Target, an ankyrin repeat domain-containing protein from Enterobacteriaceae: MISRENNKNNLFRVKSKNGVLRCLKAGMDINMCNSKGQTALFTCNVPEAIQAMIDADIDIHHLDNDGNNALFYAQNVETVELLVSGDAANLLI
Starting binder, a nanobody numbered sequentially along the chain: EVQLVESGGGLVQTGDSLRLSCAASGSDSPIVNRAWFRQAPGKQRELVARVIILLPPEYADFAKVRFTISRDTAKQTVYLQMSSLRPEDTAVYYCAVGLGGDWYWGQGTQVTVSS

Computed backbone of the complex, before any changes:
């Protein structure tokens, strides 16, 4: 069993564009979910990492276990701008 | 750590208006997502209204005509203007913020509308 300490790449902990790219190169599913049913798009507060996730075709429309999309948890204006640019019509609904 | 404090609740008569306030503190950045929920006795908590920066407000069907959400960014405060109140609006009203996959809630303010 591989422990969490042996995995240097964690999509839910990325702080940069390169962090996202390393996770993808390591074979991680961009749409992998945490226990709340959330992708990394829901929890990330770094705009360049968010843009990299969008560029890697993360599912912007994904709903967590509460039925909320990532826009509902945005932590700053830049995140709102990036999510709205990606697919504003569906996020508004 | 974000802290939310609601105020403005009370006992009112059918047809009255109330303005609820929710002040946020403990954040270095403007909070971009603000919401009001309510919970009546024996019922599940339900969305009343929400506003996300850059986007128009969203309202539950029961609130679309009678309630208005607004904010004062300088005070980090969100308001819920409630008009034409009815007994079925009796509930504890909570303000809420969604951040980074988590929900943060205030303690709630009681609104009681007598007939």
């Amino acid at each position: 069993m591989i422990s969490r300490e042996n995995n240097k790449n964690n999509l839910f902990r990325v702080k940069s564009k390169n962090g996202v790219l390393r996770c993808l190169k390591a074979g991680m599913d961009i749409n992998m979910c945490n226990s709340k049913g959330q992708t990394a798009l829901f929890t990330c507060n770094v705009p360049e990492a968010i843009q990299a996730m969008i560029d890697a075709d993360i599912d912007i429309h994904h709903l967590d276990n509460d039925g909320n999309n990532a826009l509902f948890y945005a932590q700053n204006v830049e995140t709102v701008e990036l999510l709205v640019s990606g697919d504003a019509a569906n996020l508004l609904i | 750590e974000v802290q939310l404090v609601e105020s403005g609740g009370g006992l009112v008569q059918t047809g009255d208006s109330l303005r609820l306030s929710c002040a946020a503190s403990g954040s270095d950045s403007p909070i971009v997502n603000r919401a009001w929920f309510r919970q009546a006795p024996g019922k599940q908590r339900e969305l009343v209204a929400r506003v996300i920066i850059l986007l128009p407000p969203e309202y539950a069907d029961f609130a679309k005509v009678r309630f208005t959400i607004s904010r004062d960014t300088a005070k980090q405060t969100v308001y819920l203007q409630m008009s034409s109140l009815r007994p079925e609006d009796t509930a504890v009203y909570y303000c809420a913020v969604g951040l980074g996959g988590d929900w943060y809630w205030g303690q709630g303010t009681q609104v009681t509308v007598s007939s």

All structures and outcomes here are computed; nothing has been measured in an assay.

The site on the target combines a greasy helical surface (Leu71, Phe72, Val77, Val80, Val84) with polar loop residues (Lys36, Gln38, Asp66, Asn68, Gln75, Asn76). In the starting model, the binder's CDR1 and CDR2 cover the greasy part: Val32, Ile52, Ile53 and Leu55 lie against it, while the Asn33 side chain hydrogen-bonds to the backbone of target Phe72. CDR3 reaches the loops. There, binder Gly101 makes backbone hydrogen bonds to Lys36, Gln38 and Phe42, Asp102 forms a salt bridge with Lys36, and Trp103 touches Phe72 and Tyr73. Each step below mutates the template, the best design so far.

Step 1 combines p.Leu99Tyr and p.Trp103Ile, both in CDR3. The pair is predicted to strengthen binding, and it becomes the template. Tyr99 keeps Leu99's contact with target Gln75. Ile103 still touches Phe72 and Tyr73 but gives up Trp103's hydrogen bond to Tyr73. Asn33 gains a hydrogen bond to the backbone of Ala74. These contacts do not clearly explain the gain, nor show which mutation matters more.

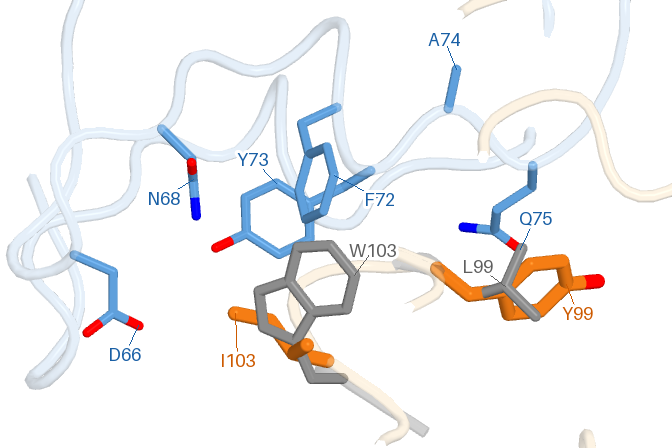
p.Leu99Tyr and p.Trp103Ile near target Asn68, Phe72, Tyr73 and Gln75, with the old side chains gray, the new ones orange and the target's residues blue. Only one of the repeated predictions is pictured each time, with dashes for its possible hydrogen bonds; the text follows the consensus of the predictions, so the two can differ.

Step 2 tests p.Asn33His in CDR1 with p.Gly101Pro in CDR3. Predicted binding is far weaker, and the template stays. Before the change, the Asn33 side chain hydrogen-bonds to the backbone of Phe72 and Ala74, and Gly101 pairs through its own backbone with Lys36, Gln38 and Phe42. The model does not place either replacement reliably. Proline lacks a backbone N–H, which probably costs part of Gly101's network.

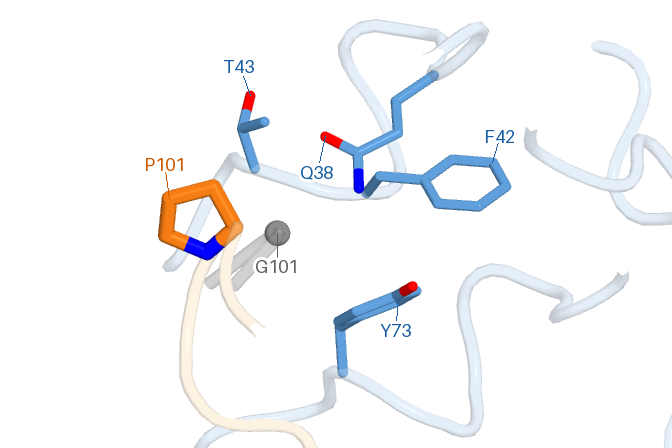
p.Gly101Pro beside target Gln38, Phe42, Thr43 and Tyr73.

Step 3 brings p.Pro30Leu and p.Val32Leu together in CDR1. The modelled interaction gets stronger, and this pair joins the template. Pro30 only grazes Gln75, and Leu30 has no lasting contact. Val32 sits against Ala74, Asn76 and Val77; Leu32 instead covers Gln75 and Asn76. Asn33 loses its bond to Ala74 but keeps the one to Phe72. The contacts leave the improvement largely unexplained.

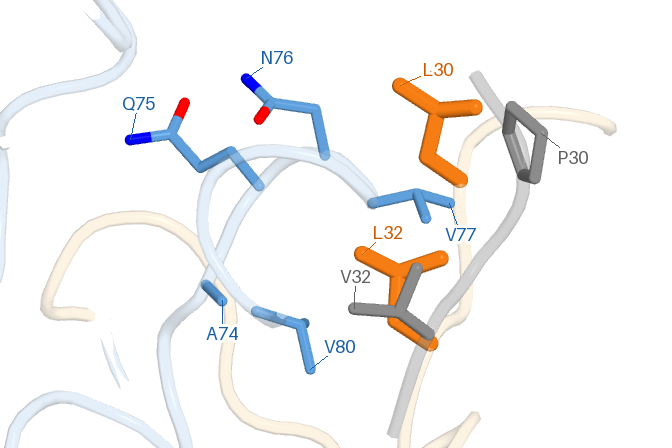
p.Val32Leu and p.Pro30Leu near target Ala74, Gln75, Asn76 and Val77.

Step 4 pairs p.Leu32Asp with p.Ile53Arg, in CDR1 and CDR2. Together they are predicted to be very harmful, so the template is kept. Leu32's contacts with Gln75 and Asn76 vanish with Asp32, whereas Arg53 still reaches Val77, as Ile53 does. Leu55 also loses Leu71. A likely reason is that charged side chains fit poorly beside the nonpolar helix surface.

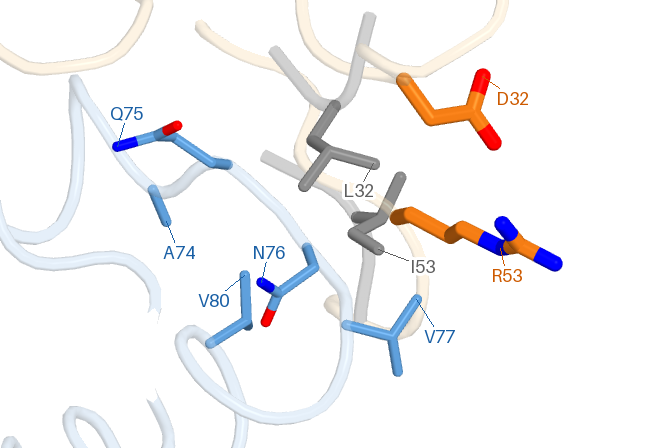
p.Leu32Asp and p.Ile53Arg near target Gln75, Asn76, Val77 and Val80.

Step 5 makes p.Arg50Leu in CDR2 and p.Asp102Ile in CDR3. The change is predicted to diminish binding greatly, and the template is unchanged. Arg50 hydrogen-bonds to target Asn68 and lies on Phe72; Leu50 keeps Phe72 and adds Leu91, but cannot make the polar bond. Asp102's salt bridge with Lys36 gives way to Ile102's fleeting touches. Losing both polar links probably outweighs the extra greasy contact.

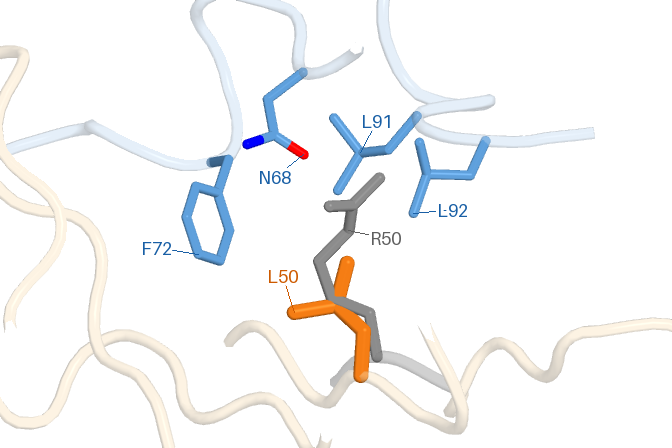
p.Arg50Leu near target Asn68, Phe72, Leu91 and Leu92.

Step 6 introduces p.Leu30Tyr and p.Gly101Lys. Predicted binding becomes much weaker, leaving the template as it is. Tyr30 gains only a passing touch on Gln75. Lys101 retains a backbone hydrogen bond to Gln38 and meets Thr43, but loses Gly101's backbone links to Lys36 and Phe42. The added positive charge close to target Lys36 may also be unwelcome.

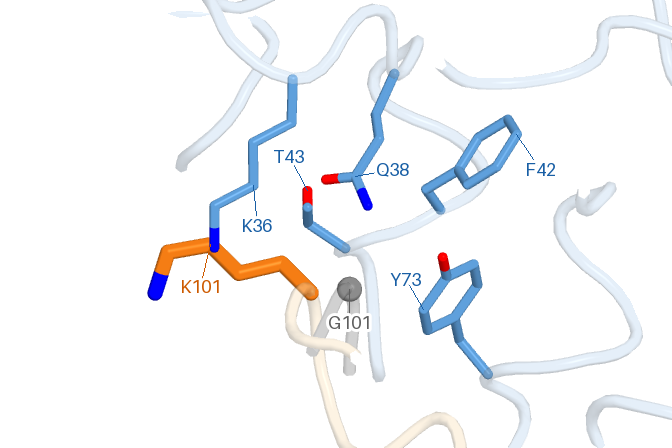
p.Gly101Lys beside target Lys36, Gln38, Phe42 and Thr43.

Step 7 joins p.Asn33Tyr to p.Tyr99Asn. The modelled interaction weakens sharply, and neither mutation is carried forward. In the template, Asn33 holds the backbone of Phe72 and also touches its side, while Tyr99 rests on Gln75. Neither new residue is placed dependably, so its contacts cannot be read. Tyrosine is much larger than asparagine, and position 33 may lack room for it.

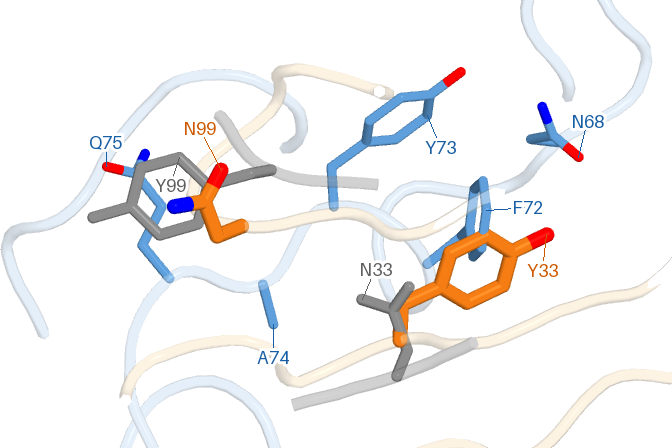
p.Tyr99Asn and p.Asn33Tyr, laid onto the earlier design's pose, near target Phe72, Tyr73, Ala74 and Gln75.

Step 8 combines p.Ile52Trp in CDR2 with p.Tyr99Phe in CDR3. This is predicted to be severely harmful, and the template stands. Yet the contacts at both positions look the same: Trp52, like Ile52, meets Leu71, and Phe99, like Tyr99, meets Gln75. The contacts therefore do not explain the loss, although Trp52's bulk may be a poor fit.

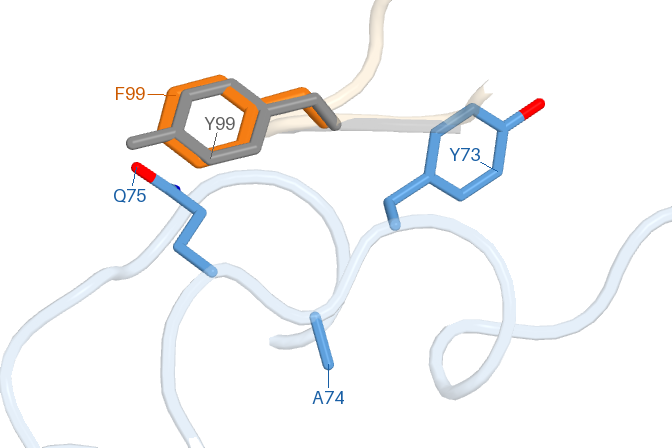
p.Tyr99Phe beside target Tyr73, Ala74 and Gln75.

Step 9 sets p.Leu32Ile alongside p.Gly98Phe. Predicted binding falls steeply, so the template does not change. Ile32 keeps Gln75 and Asn76 and even adds Ala74. Phe98 turns Gly98's light touches on Phe72 and Tyr73 into fuller contact. Elsewhere, though, Ala35 loses Phe72, and Ile103 loses both Asp66 and Phe72. The large Phe98 may be crowding these neighbors.

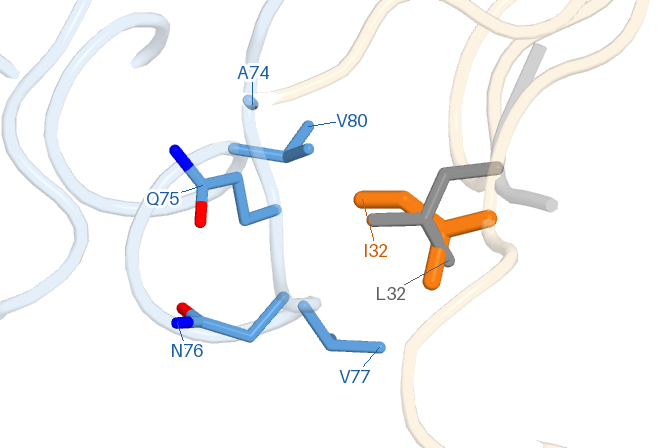
p.Leu32Ile near target Ala74, Gln75, Asn76 and Val77.

Step 10 alters two neighbors in CDR2, p.Ile52Phe and p.Ile53Val. The pair is predicted to weaken binding by a large margin, and the template remains. Phe52 still covers Leu71, while Val53 touches Val80 rather than Ile53's Val77. Asn33's hydrogen bond moves from Phe72 to the backbone of Leu71, and Gly100 loses its backbone pairing with Tyr73. Changed side-chain size in CDR2 may have shifted the binder slightly.

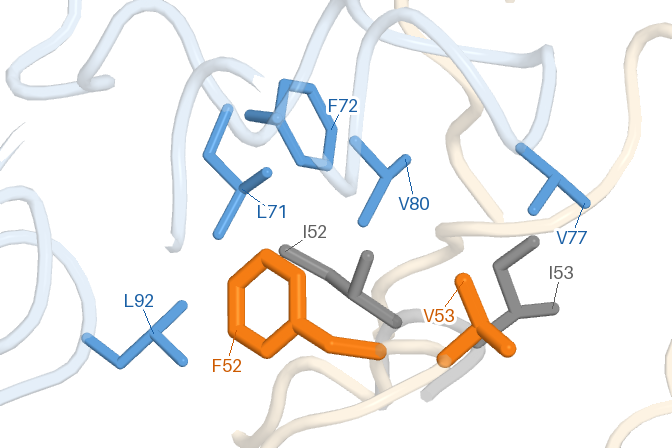
p.Ile52Phe and p.Ile53Val near target Leu71, Phe72, Val77 and Val80.

Step 11 swaps two small or modest CDR3 residues, p.Val97Thr and p.Gly98Ala. Binding is predicted to diminish, clearly but less drastically than in step 10, and the template is retained. Val97's faint contact with Phe72 disappears in Thr97. Ala98 sits more firmly on Phe72 and Tyr73 than Gly98 does, but Tyr99 loses Gln75. Even one added methyl group at position 98 may disturb the loop.

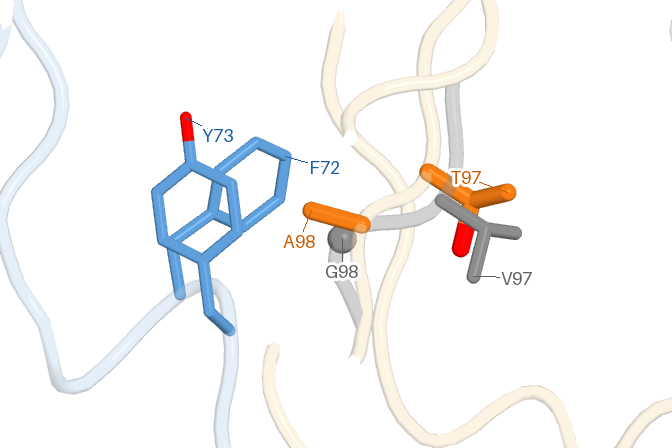
p.Gly98Ala and p.Val97Thr beside target Phe72 and Tyr73.

Step 12 pairs p.Arg50Glu with p.Leu54Ser in CDR2. The modelled interaction is far weaker, and the template holds. Glu50 still lies on Phe72 but loses Arg50's hydrogen bond to Asn68. Ser54 drops the contacts Leu54 makes with Val80 and Glu81. Gly100's backbone bond to Tyr73 goes too. Serine is probably too small and polar to replace leucine's greasy cover.

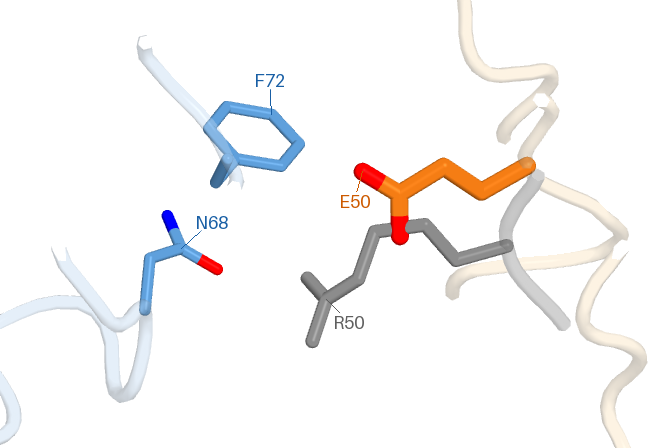
p.Arg50Glu near target Asn68 and Phe72.

Step 13 trims CDR1 with p.Leu32Ala and changes CDR2 with p.Leu55Asn. Together, these are predicted to be highly harmful, and the template is not replaced. Leu32's hold on Gln75 and Asn76 shrinks to Ala32's slight touch on Val80, and Asn55 loses Leu55's contacts with Leu71 and Val84. Ile52 gains Phe72 and Leu54 gains Val84, apparently without compensating for the lost nonpolar surface.

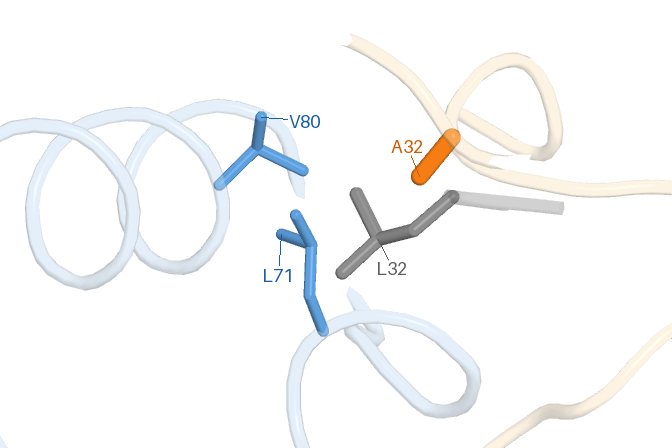
p.Leu32Ala near target Leu71 and Val80, with the old binder laid onto the new pose.

Step 14 places p.Gly101Trp and p.Ile103Asn in CDR3. Predicted binding is much weaker, and the template persists. Gly101 begins with its backbone bonds to Lys36, Gln38 and Phe42, and Ile103 with contacts to Asp66, Phe72 and Tyr73. Neither replacement has a dependable position in the model. Tryptophan's bulk probably cannot fit where glycine lies so close to the target.

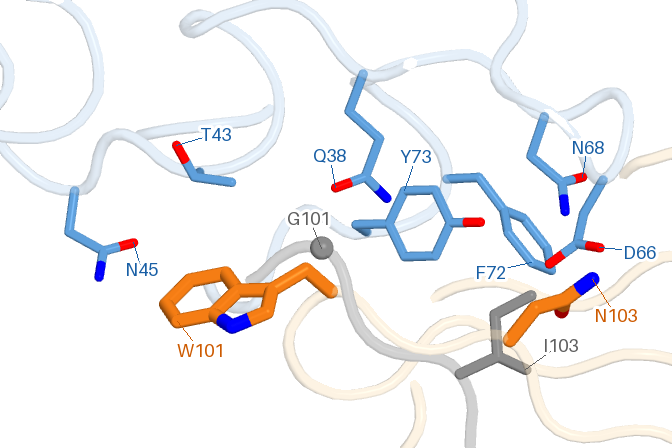
p.Gly101Trp and p.Ile103Asn near target Gln38, Thr43, Asp66, Phe72 and Tyr73.

Step 15 tries p.Ile52Ala with p.Tyr99Phe. The pair is predicted to reduce binding heavily, and the template carries on. Ala52 no longer reaches Leu71, which Ile52 covers, while Phe99 stays on Gln75 just as Tyr99 does. Ile103 also loses Phe72. Alanine is likely too short to fill isoleucine's place.

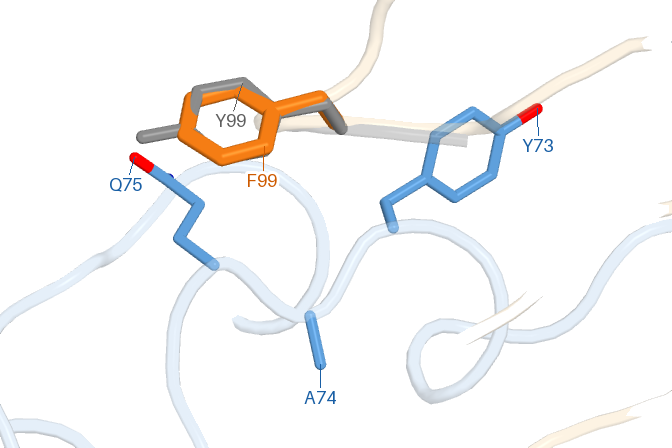
p.Tyr99Phe, here paired with p.Ile52Ala, beside target Tyr73, Ala74 and Gln75.

Step 16 inserts two phenylalanines, p.Leu30Phe and p.Gly98Phe. The modelled interaction gets far weaker, and the template is kept. Phe30, like Leu30, has no lasting contact. Phe98 gains Asn68, Phe72 and Tyr73, but Asn33 and Ala35 lose contact with Phe72, and Ile52 loses Leu71. As in step 9, a bulky residue at position 98 seems to gain local contact at its neighbors' expense.

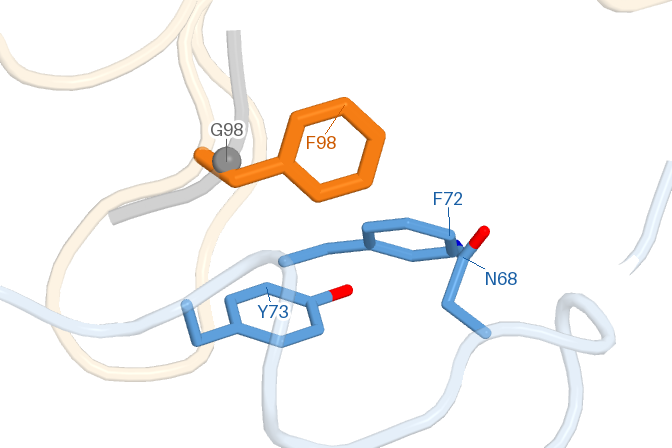
p.Gly98Phe near target Asn68, Phe72 and Tyr73.

The best design is therefore the template from step 3, which carries p.Pro30Leu, p.Val32Leu, p.Leu99Tyr and p.Trp103Ile. Its predicted binding is far stronger than the starting binder's.

Final binder: EVQLVESGGGLVQTGDSLRLSCAASGSDSLILNRAWFRQAPGKQRELVARVIILLPPEYADFAKVRFTISRDTAKQTVYLQMSSLRPEDTAVYYCAVGYGGDIYWGQGTQVTVSS

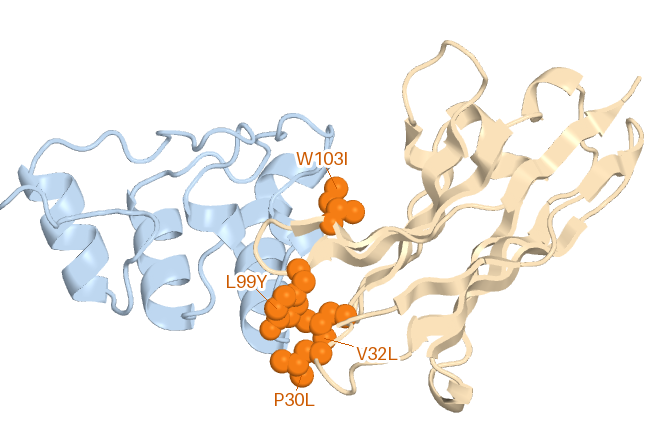
The whole final complex, with the target pale blue, the binder pale orange and the side chains that differ from the start shown as orange spheres.

For this target, the predictions favor a greasy CDR1 and CDR2 surface over the helices, flanked by a few exact polar links. Leucine at 32, 54 and 55 and isoleucine at 52 and 53 suit Leu71, Val77, Val80 and Val84 together with the nearby Gln75 and Asn76. Charged, polar or trimmed replacements there fare badly, as do larger aromatics at 52. Asn33 should be kept for its bond to the backbone of Phe72, Arg50 for Asn68, and Asp102 for Lys36.

In CDR3, the predictions favor glycine at 98 and 101: every larger residue tried at either position accompanies a loss, and Gly101's backbone links the binder to Lys36, Gln38 and Phe42. Tyrosine at 99 and isoleucine at 103 belong to the best design, lying against Gln75 and against Asp66, Phe72 and Tyr73. Leucine at 30 belongs to it as well, though its role is unclear because it has no lasting contact.

Every step changes two residues at once, so no single mutation's effect is isolated. The evidence is firmest where different partners lead to the same result, as at 32, 52, 98 and 101. It is weaker at 50, where both replacements come with another disruptive change, and at 99, where phenylalanine keeps the contact with Gln75 but appears only beside changes at 52. What to avoid, on these predictions, is bulk at the CDR3 glycines, charge or polarity against the greasy helices, and the loss of the polar links to Lys36 and Asn68.